# Fitting a nanobody to a bacterial MGMT family protein

The site on this bacterial MGMT family protein posed a mixed chemical problem: its helices and loops placed hydrophobic side chains beside acidic groups and exposed backbone. A binder had to cover the former without leaving the latter buried and unpaired.

Target sequence: MEQHKRKQPHTFEAIWQLARQIPFGRVTTYGRLARLAGDPRLSRVVGYAMHGAPPDVPCHRVVNRQGELSDAFSPLGKATHRALLEAEGVPFLPDGRVDLKAVLWPRP

Starting nanobody: EVQLLESGGGLVQPGGSLRLSCAASGFTISRYIMSWVRQAPGKGPEWVSGIYWYGNIKYYADSVKGRFTISRDNSKNTLYLQMNSLRAEDTAVYYCARIGGGGSKGGLHYRGQGTLVTVSS

In silico complex, binder last:
């Protein structure tokens, strides 16, 4: 019997379901979402999952640990990402990073 | 097949108004975040406005707040941009776009050919 074997939600669907729980006006990081998915070392996998996400997954609410915007949002990369977060009332620091202290999703 | 067709551009004097339309086919606009993007001659593209798939959340760039209104008519699968109090700086080709989450390549394929708005005396 596998003593410590628990299924890790490594599938993209599991990651998407976790991302859907991020509240309006809040953000989390790739690393924190990976931790919630069962393995904090899987931040890259979370990134890939966001890349292919269905339209109802709020990918814009996931940022890197410095609060930097992603170039991956179409059509205008970081400008699109910023616009989506501003529409939710997310504040930004003067240098353009998300003010994580204000809006980081507390504990999932 | 996904298509977006913008219309309603033209020549208008400063202070005037125009209403842009974007007819969508091949997908349901209310299931996506939809946006308007513009590109002035010799400039890079600029995000103008967006409308979320759920709820009535709308976003406007600071340069157009109070003058432009985004809306949609789900029964016609059509997105609109009402532009009032137009200024010379609003001169651009305006594109309708479907927002792609997380770098989805589908978003890059889903903008129209654009409609030209010229604001000039």
């Amino acid at each position: 019997m596998e003593q410590h074997k628990r299924k890790q939600p490594h599938t993209f669907e599991a990651i998407w379901q976790l991302a859907r729980q991020i509240p309006f006006g809040r953000v989390t990081t790739y690393g924190r979402l990976a931790r919630l998915a069962g393995d904090p070392r899987l931040s890259r996998v979370v990134g890939y999952a966001m890349h292919g996400a269905p339209p109802d997954v709020p990918c814009h609410r996931v940022v890197n640990r410095q609060g930097e915007l992603s170039d991956a949002f179409s059509p205008l990369g970081k400008a699109t990402h910023r616009a989506l977060l501003e529409a939710e009332g997310v504040p930004f620091l003067p240098d353009g990073r998300v003010d994580l202290k204000a809006v980081l999703w507390p504990r999932p | 097949e996904v298509q977006l067709l913008e219309s309603g551009g033209g020549l208008v004097q400063p202070g005037g108004s125009l209403r842009l339309s974007c007819a969508a086919s091949g997908f349901t606009i209310s299931r996506y975040i939809m946006s308007w993007v513009r590109q002035a001659p010799g400039k890079g593209p600029e995000w103008v406005s967006g409308i979320y798939w759920y709820g009535n959340i709308k976003y406007y760039a600071d340069s157009v707040k109070g003058r432009f209104t985004i809306s949609r008519d789900n029964s016609k699968n059509t997105l609109y941009l009402q532009m009032n109090s137009l200024r010379a700086e609003d001169t651009a080709v305006y594109y309708c776009a479907r927002i792609g989450g997380g770098g989805s390549k589908g978003g890059l394929h889903y903008r129209g050919q654009g409609t030209l708005v010229t604001v000039s005396s």

Nothing was measured experimentally; all structures and effects on binding were predicted by computation. Residues are numbered sequentially along each chain, not by an antibody scheme.

Initially, the nanobody's framework residues Val37, Pro45 and Trp47 surrounded target Leu76, while its Ile33, Tyr52 and Ile99 met target Leu84. A script made each mutant from the working design, the best one up to that point and the reference for each outcome.

## 1. p.Tyr59Glu and p.Gly103Trp

This pair was predicted to be severely damaging and was dropped. Tyr59 in CDR2 had rested on target Ala83 and Ala87 and hydrogen-bonded to Glu86; Gly103 in CDR3 had only grazed the target. The mutant could not be placed reliably. Repulsion from target Glu86 or crowding by tryptophan might have been responsible.

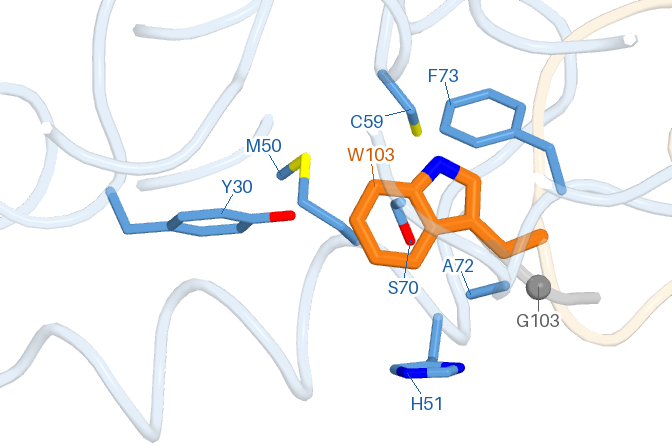
The p.Gly103Trp edit near target His51, Ala72 and Phe73, with the old side chain gray, the new one orange and target residues blue. These views use one predicted model apiece and draw its polar contacts as dashes; a bond that most other predictions lack is treated as absent in the text.

## 2. p.Gly100Asn and p.Ser104Gly

These CDR3 edits were predicted to be tolerated, without gain, and were not kept. Asn100 brushed target Ala72, Phe73 and Ser74, where glycine had no stable partner. Position 104 remained marginal, retaining only a faint contact with target Ala72.

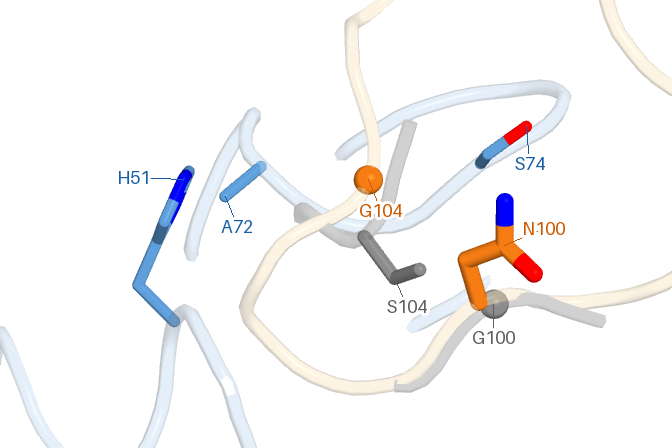
The p.Ser104Gly and p.Gly100Asn edits with target His51, Ala72 and Ser74.

## 3. p.Gly102Ala and p.Leu108Ile

Computed to be unfavorable, this CDR3 pair was discarded. Gly102 had skimmed target Met50, His51, Cys59 and Ala72, whereas Leu108 had no lasting contact. No dependable binding mode emerged. The loop may have needed glycine's small size or flexibility, but neither edit was tested alone.

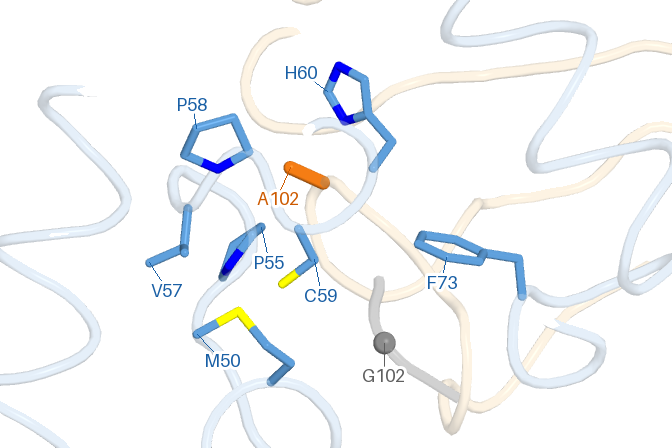
The p.Gly102Ala edit, overlaid on the earlier design's pose, near target Met50, Cys59 and Phe73.

## 4. p.Ile33Val and p.Tyr59Thr

The mutant was computed to be strongly unfavorable and was rejected. Both edits shortened side chains facing one target helix: Ile33 in CDR1 had contacted its Leu84, and Tyr59 its Ala83, Glu86 and Ala87. Lost packing was a plausible cause, although the mutant's placement was too uncertain to show it.

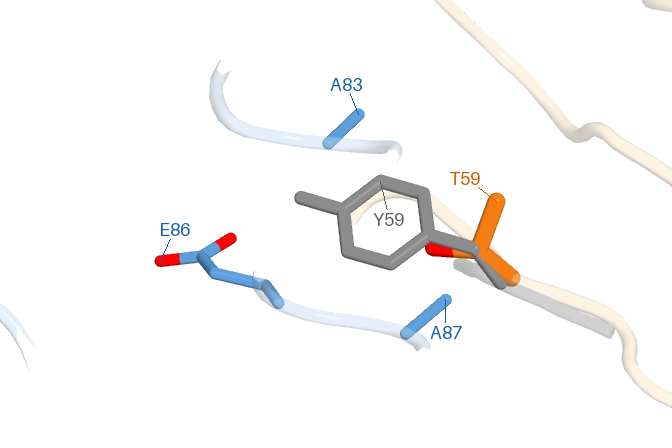
The p.Tyr59Thr edit beside target Ala83, Glu86 and Ala87.

## 5. p.Tyr59Leu and p.Gly107Leu

These edits were predicted to be damaging, so the starting sequence stayed. Leu59 lay against target Leu84 and Ala87 but lost tyrosine's Ala83 contact and Glu86 hydrogen bond. Leu107 in CDR3 scarcely reached target Ser74. Neighboring contacts shifted both ways: binder Tyr52 gained a hydrogen bond to target His60, while binder Val37 lost target Leu76.

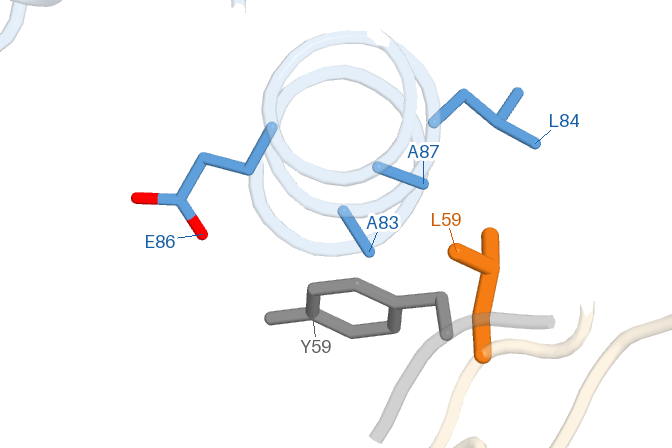
The p.Tyr59Leu edit with target Ala83, Leu84, Glu86 and Ala87.

## 6. p.Arg31Lys and p.Gly101Phe

This combination was predicted to be highly advantageous and became the working design. Where Gly101 in CDR3 had merely grazed the surface, phenylalanine nestled among target Met50, His51, Cys59, Ala72 and Phe73. The flanking Gly100 and Gly102 gained main-chain hydrogen bonds to target Ser74 and Ala72, respectively, though binder Tyr52 lost some packing.

The ring probably filled a largely hydrophobic pocket and settled the loop. Lys31 in CDR1 kept arginine's faint contact with target Pro55, making it the less likely contributor, but the edits were not separated.

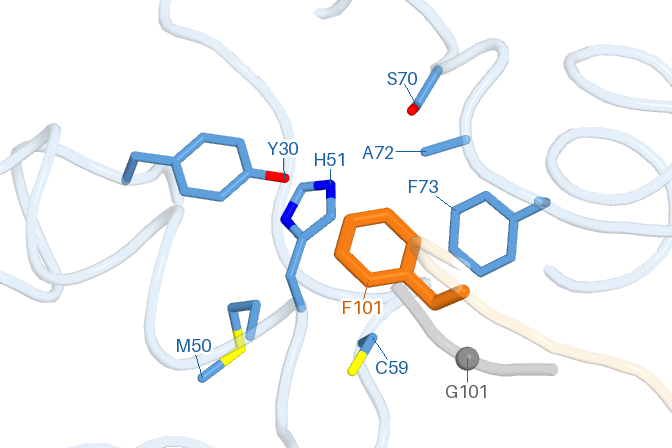
The p.Gly101Phe edit among target Met50, His51, Cys59, Ala72 and Phe73.

## 7. p.Phe101Pro and p.Gly107Asp

The pair was computed to be very unfavorable and was abandoned. Of phenylalanine's packing partners, proline kept only target Cys59, and the backbone bond between binder Gly102 and target Ala72 disappeared. Asp107, like glycine, only brushed target Ser74, suggesting that the vacated pocket mattered more.

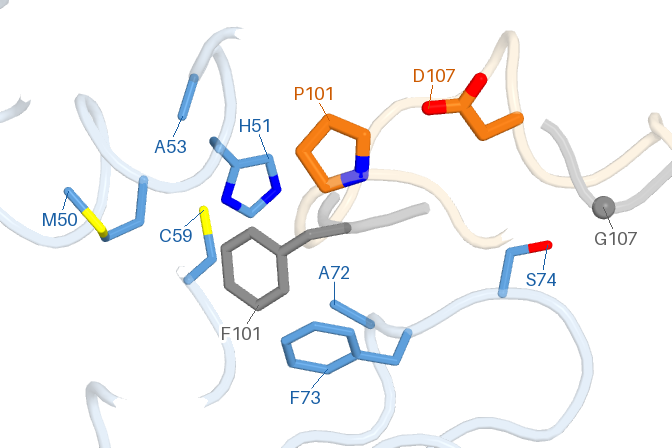
The p.Phe101Pro and p.Gly107Asp edits with target Cys59, Ala72 and Ser74.

## 8. p.Phe101Asn and p.Gly107Arg

Predicted to be damaging, this mutant was set aside. Asn101 hydrogen-bonded to the backbone of target Met50 but packed against only Cys59 and Phe73, and Arg107 found no steady partner. A small amide apparently could not replace the ring's broad nonpolar surface.

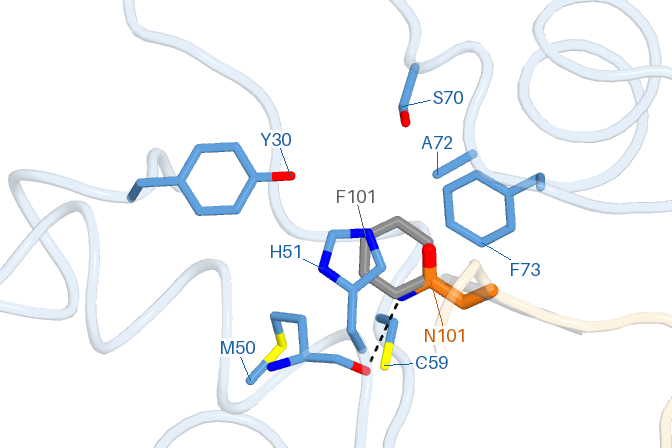
The p.Phe101Asn edit near target Met50, Cys59 and Phe73.

## 9. p.Ile57Met

This single CDR2 edit was computed to be unfavorable and was not retained. Methionine preserved isoleucine's contact with target Phe24 and added Ala87, so the contacts did not explain the result. Ordering a longer, more flexible side chain may have carried a cost.

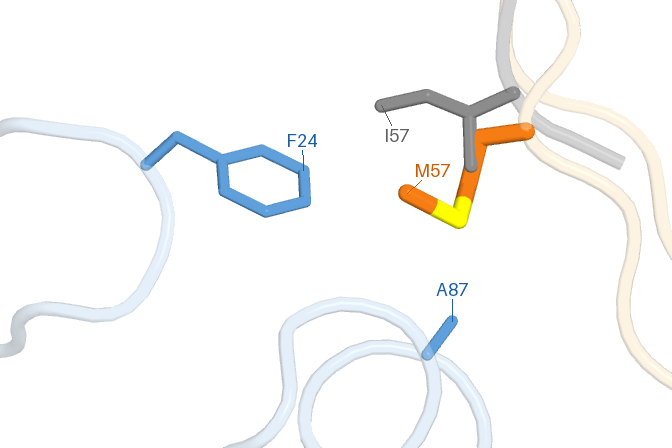
The p.Ile57Met edit beside target Phe24 and Ala87.

## 10. p.Ile57Val and p.Ile99Val

Together these edits were computed to be favorable, and both entered the working design. Val57 still met target Phe24, and Val99 in CDR3 still met target Thr80. Smaller branched side chains perhaps fitted more easily, but the unchanged partners did not reveal which edit helped.

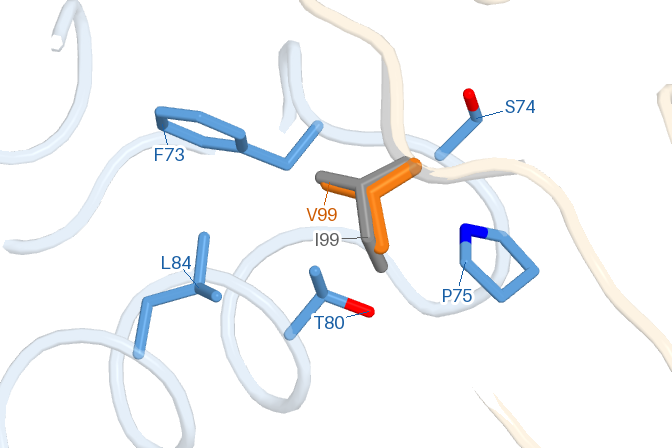
The p.Ile99Val edit with target Phe73, Thr80 and Leu84.

## 11. p.Arg98Tyr and p.Gly103His

These CDR3 edits were predicted to be neutral and were left behind. Before and after, position 98 only skirted target Ser74 and Pro75, and position 103 target His51. Neither new ring found substantial packing.

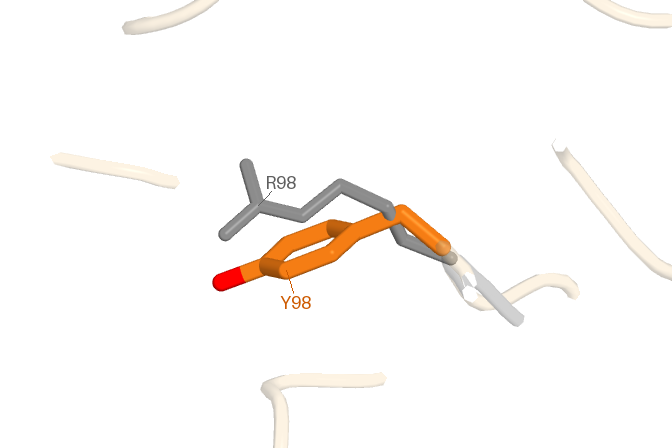
The p.Arg98Tyr edit, with no target residue near enough to draw.

## 12. p.Gly100Asp

Aspartate was predicted to be tolerated, leaving the working design unchanged. The backbone-to-backbone hydrogen bond with target Ser74 survived, although glycine's additional bond to that serine did not. An interaction made through the main chain plausibly left some freedom in the side chain.

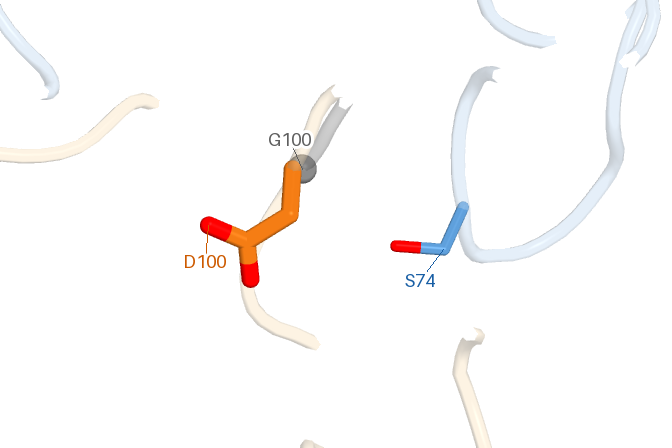
The p.Gly100Asp edit beside target Ser74.

## 13. p.Tyr52Arg and p.Val57Tyr

This CDR2 pair was predicted to be severely damaging and was discarded. Tyr52 had packed against target Leu84 and Glu88 and hydrogen-bonded to His60, Glu88 and the Leu84 backbone. Arginine instead touched target Phe24 and formed a salt bridge with Glu88, but approached the positively charged Arg61. Tyr57 kept target Phe24, while binder Trp53 lost target Pro58. Repulsion and lost packing probably outweighed the salt bridge, and bulk at position 57 may have contributed.

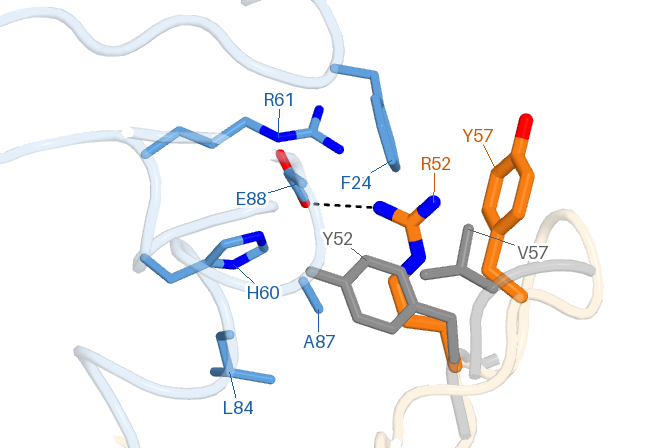
The p.Tyr52Arg and p.Val57Tyr edits with target Phe24, Arg61 and Glu88.

## 14. p.Phe101Pro

On its own, proline was computed to be unfavorable, and phenylalanine stayed. This time Pro101 reached target Met50, His51, Cys59 and Phe73, missing Ala72, while binder Val99 gained target Leu84. The comparison isolated a preference for phenylalanine, probably because it filled the pocket better or constrained the backbone less.

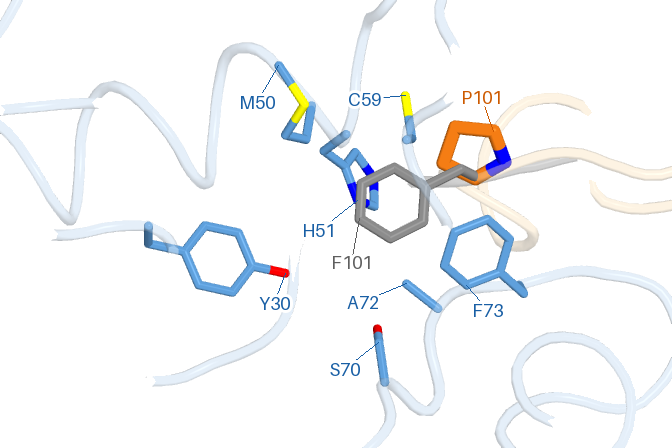
The p.Phe101Pro edit among target Met50, His51, Cys59, Ala72 and Phe73.

## 15. p.Ile29Phe

This CDR1 edit was predicted to be advantageous and was carried forward. Neither side chain made a persistent target contact, so the interface offered no direct explanation. Better internal support for the loop was one possibility.

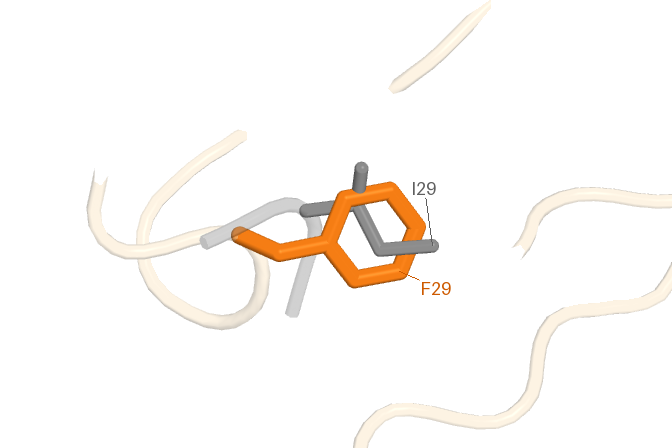
The p.Ile29Phe edit, with no target residue within drawing range.

## 16. p.Tyr52Phe and p.Ala97Gly

The mutant was predicted to be tolerated but was not adopted. Phe52 gave up tyrosine's hydrogen bonds and lay against target His60, Leu84, Ala87 and Glu88. At the base of CDR3, Gly97 lost alanine's contact with target Pro75. Wider packing by the ring may have offset these losses.

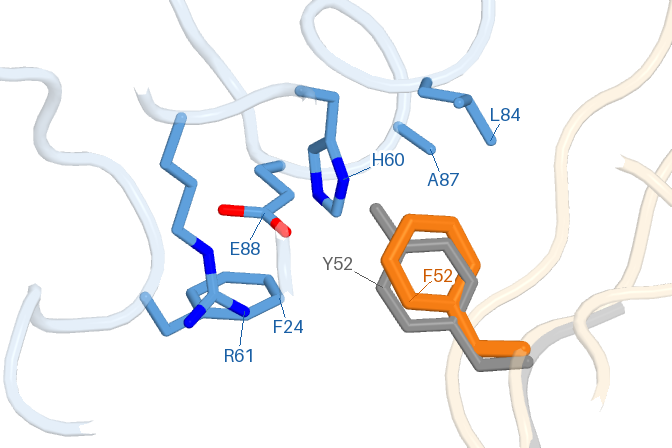
The p.Tyr52Phe edit with target His60, Leu84, Ala87 and Glu88.

## 17. p.Leu108Tyr and p.His109Tyr

Computed to be neutral, these edits were not kept. Both positions, late in CDR3, lacked stable target contacts before and after, consistent with their having little direct role.

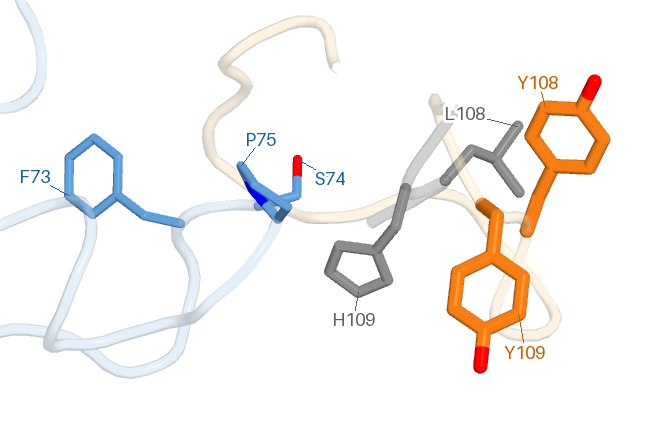
The p.His109Tyr and p.Leu108Tyr edits with target Phe73, Ser74 and Pro75.

## 18. p.Tyr52Phe

Removing the hydroxyl alone was predicted to be tolerated, and tyrosine remained. Phe52 again exchanged hydrogen bonds for packing on target His60, Leu84, Ala87 and Glu88, while binder Val57 and Tyr59 gained contacts with target Ala87 and Glu86, respectively. The ring thus appeared to matter more than its hydroxyl.

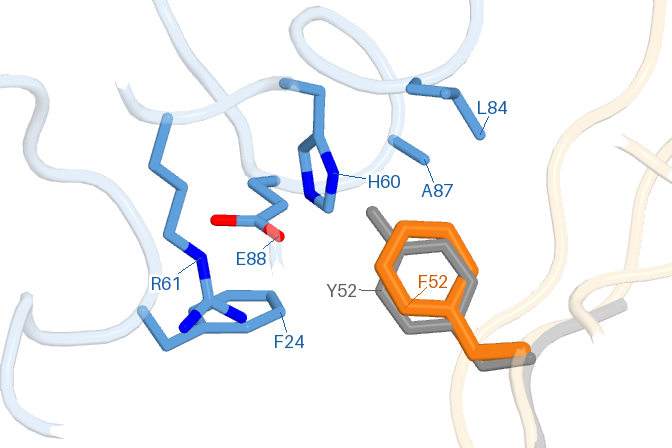
The p.Tyr52Phe edit near target Phe24, His60, Leu84 and Glu88.

## The final design and what the predictions favor

The best design was mutant 15, carrying p.Ile29Phe, p.Arg31Lys, p.Ile57Val, p.Ile99Val and p.Gly101Phe. It was computed to be far more favorable than the start, with a confidently modelled interface that included a salt bridge from binder Lys31 to target Asp56.

Final sequence: EVQLLESGGGLVQPGGSLRLSCAASGFTFSKYIMSWVRQAPGKGPEWVSGIYWYGNVKYYADSVKGRFTISRDNSKNTLYLQMNSLRAEDTAVYYCARVGFGGSKGGLHYRGQGTLVTVSS

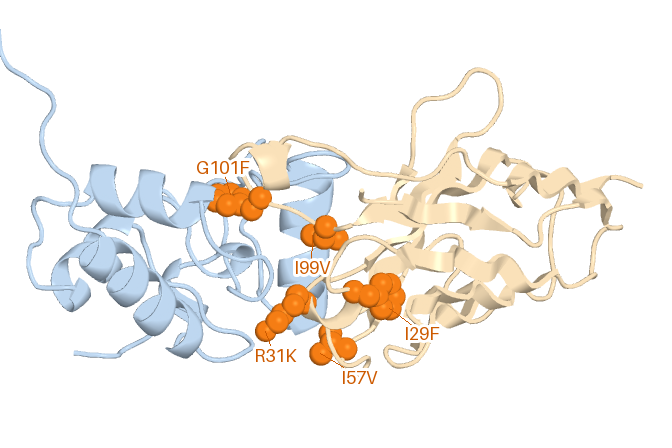
The whole final complex, with the target pale blue, the binder pale orange and side chains that differ from the start as orange spheres.

The predictions favored phenylalanine at binder position 101, reaching into the pocket around target Met50, Cys59 and Phe73, with the adjacent backbone bonded to target Ala72 and Ser74. Against the target helix bearing Leu84, they favored an aromatic ring at binder position 52, with or without a hydroxyl, and keeping Ile33 and Tyr59, although those two were only edited alongside other positions. Compact valines at binder positions 57 and 99 suited target Phe24 and Thr80, and binder Phe29 helped without steady contact. The hydrophobic framework around target Leu76 remained in the final interface but was never varied.

The predictions argued against proline at binder position 101 and methionine at 57. Less certainly, because the evidence came from paired edits, they also discouraged asparagine at 101, alanine at 102, tyrosine at 57, smaller or acidic residues at 59, and a positive charge at 52 beside target Arg61.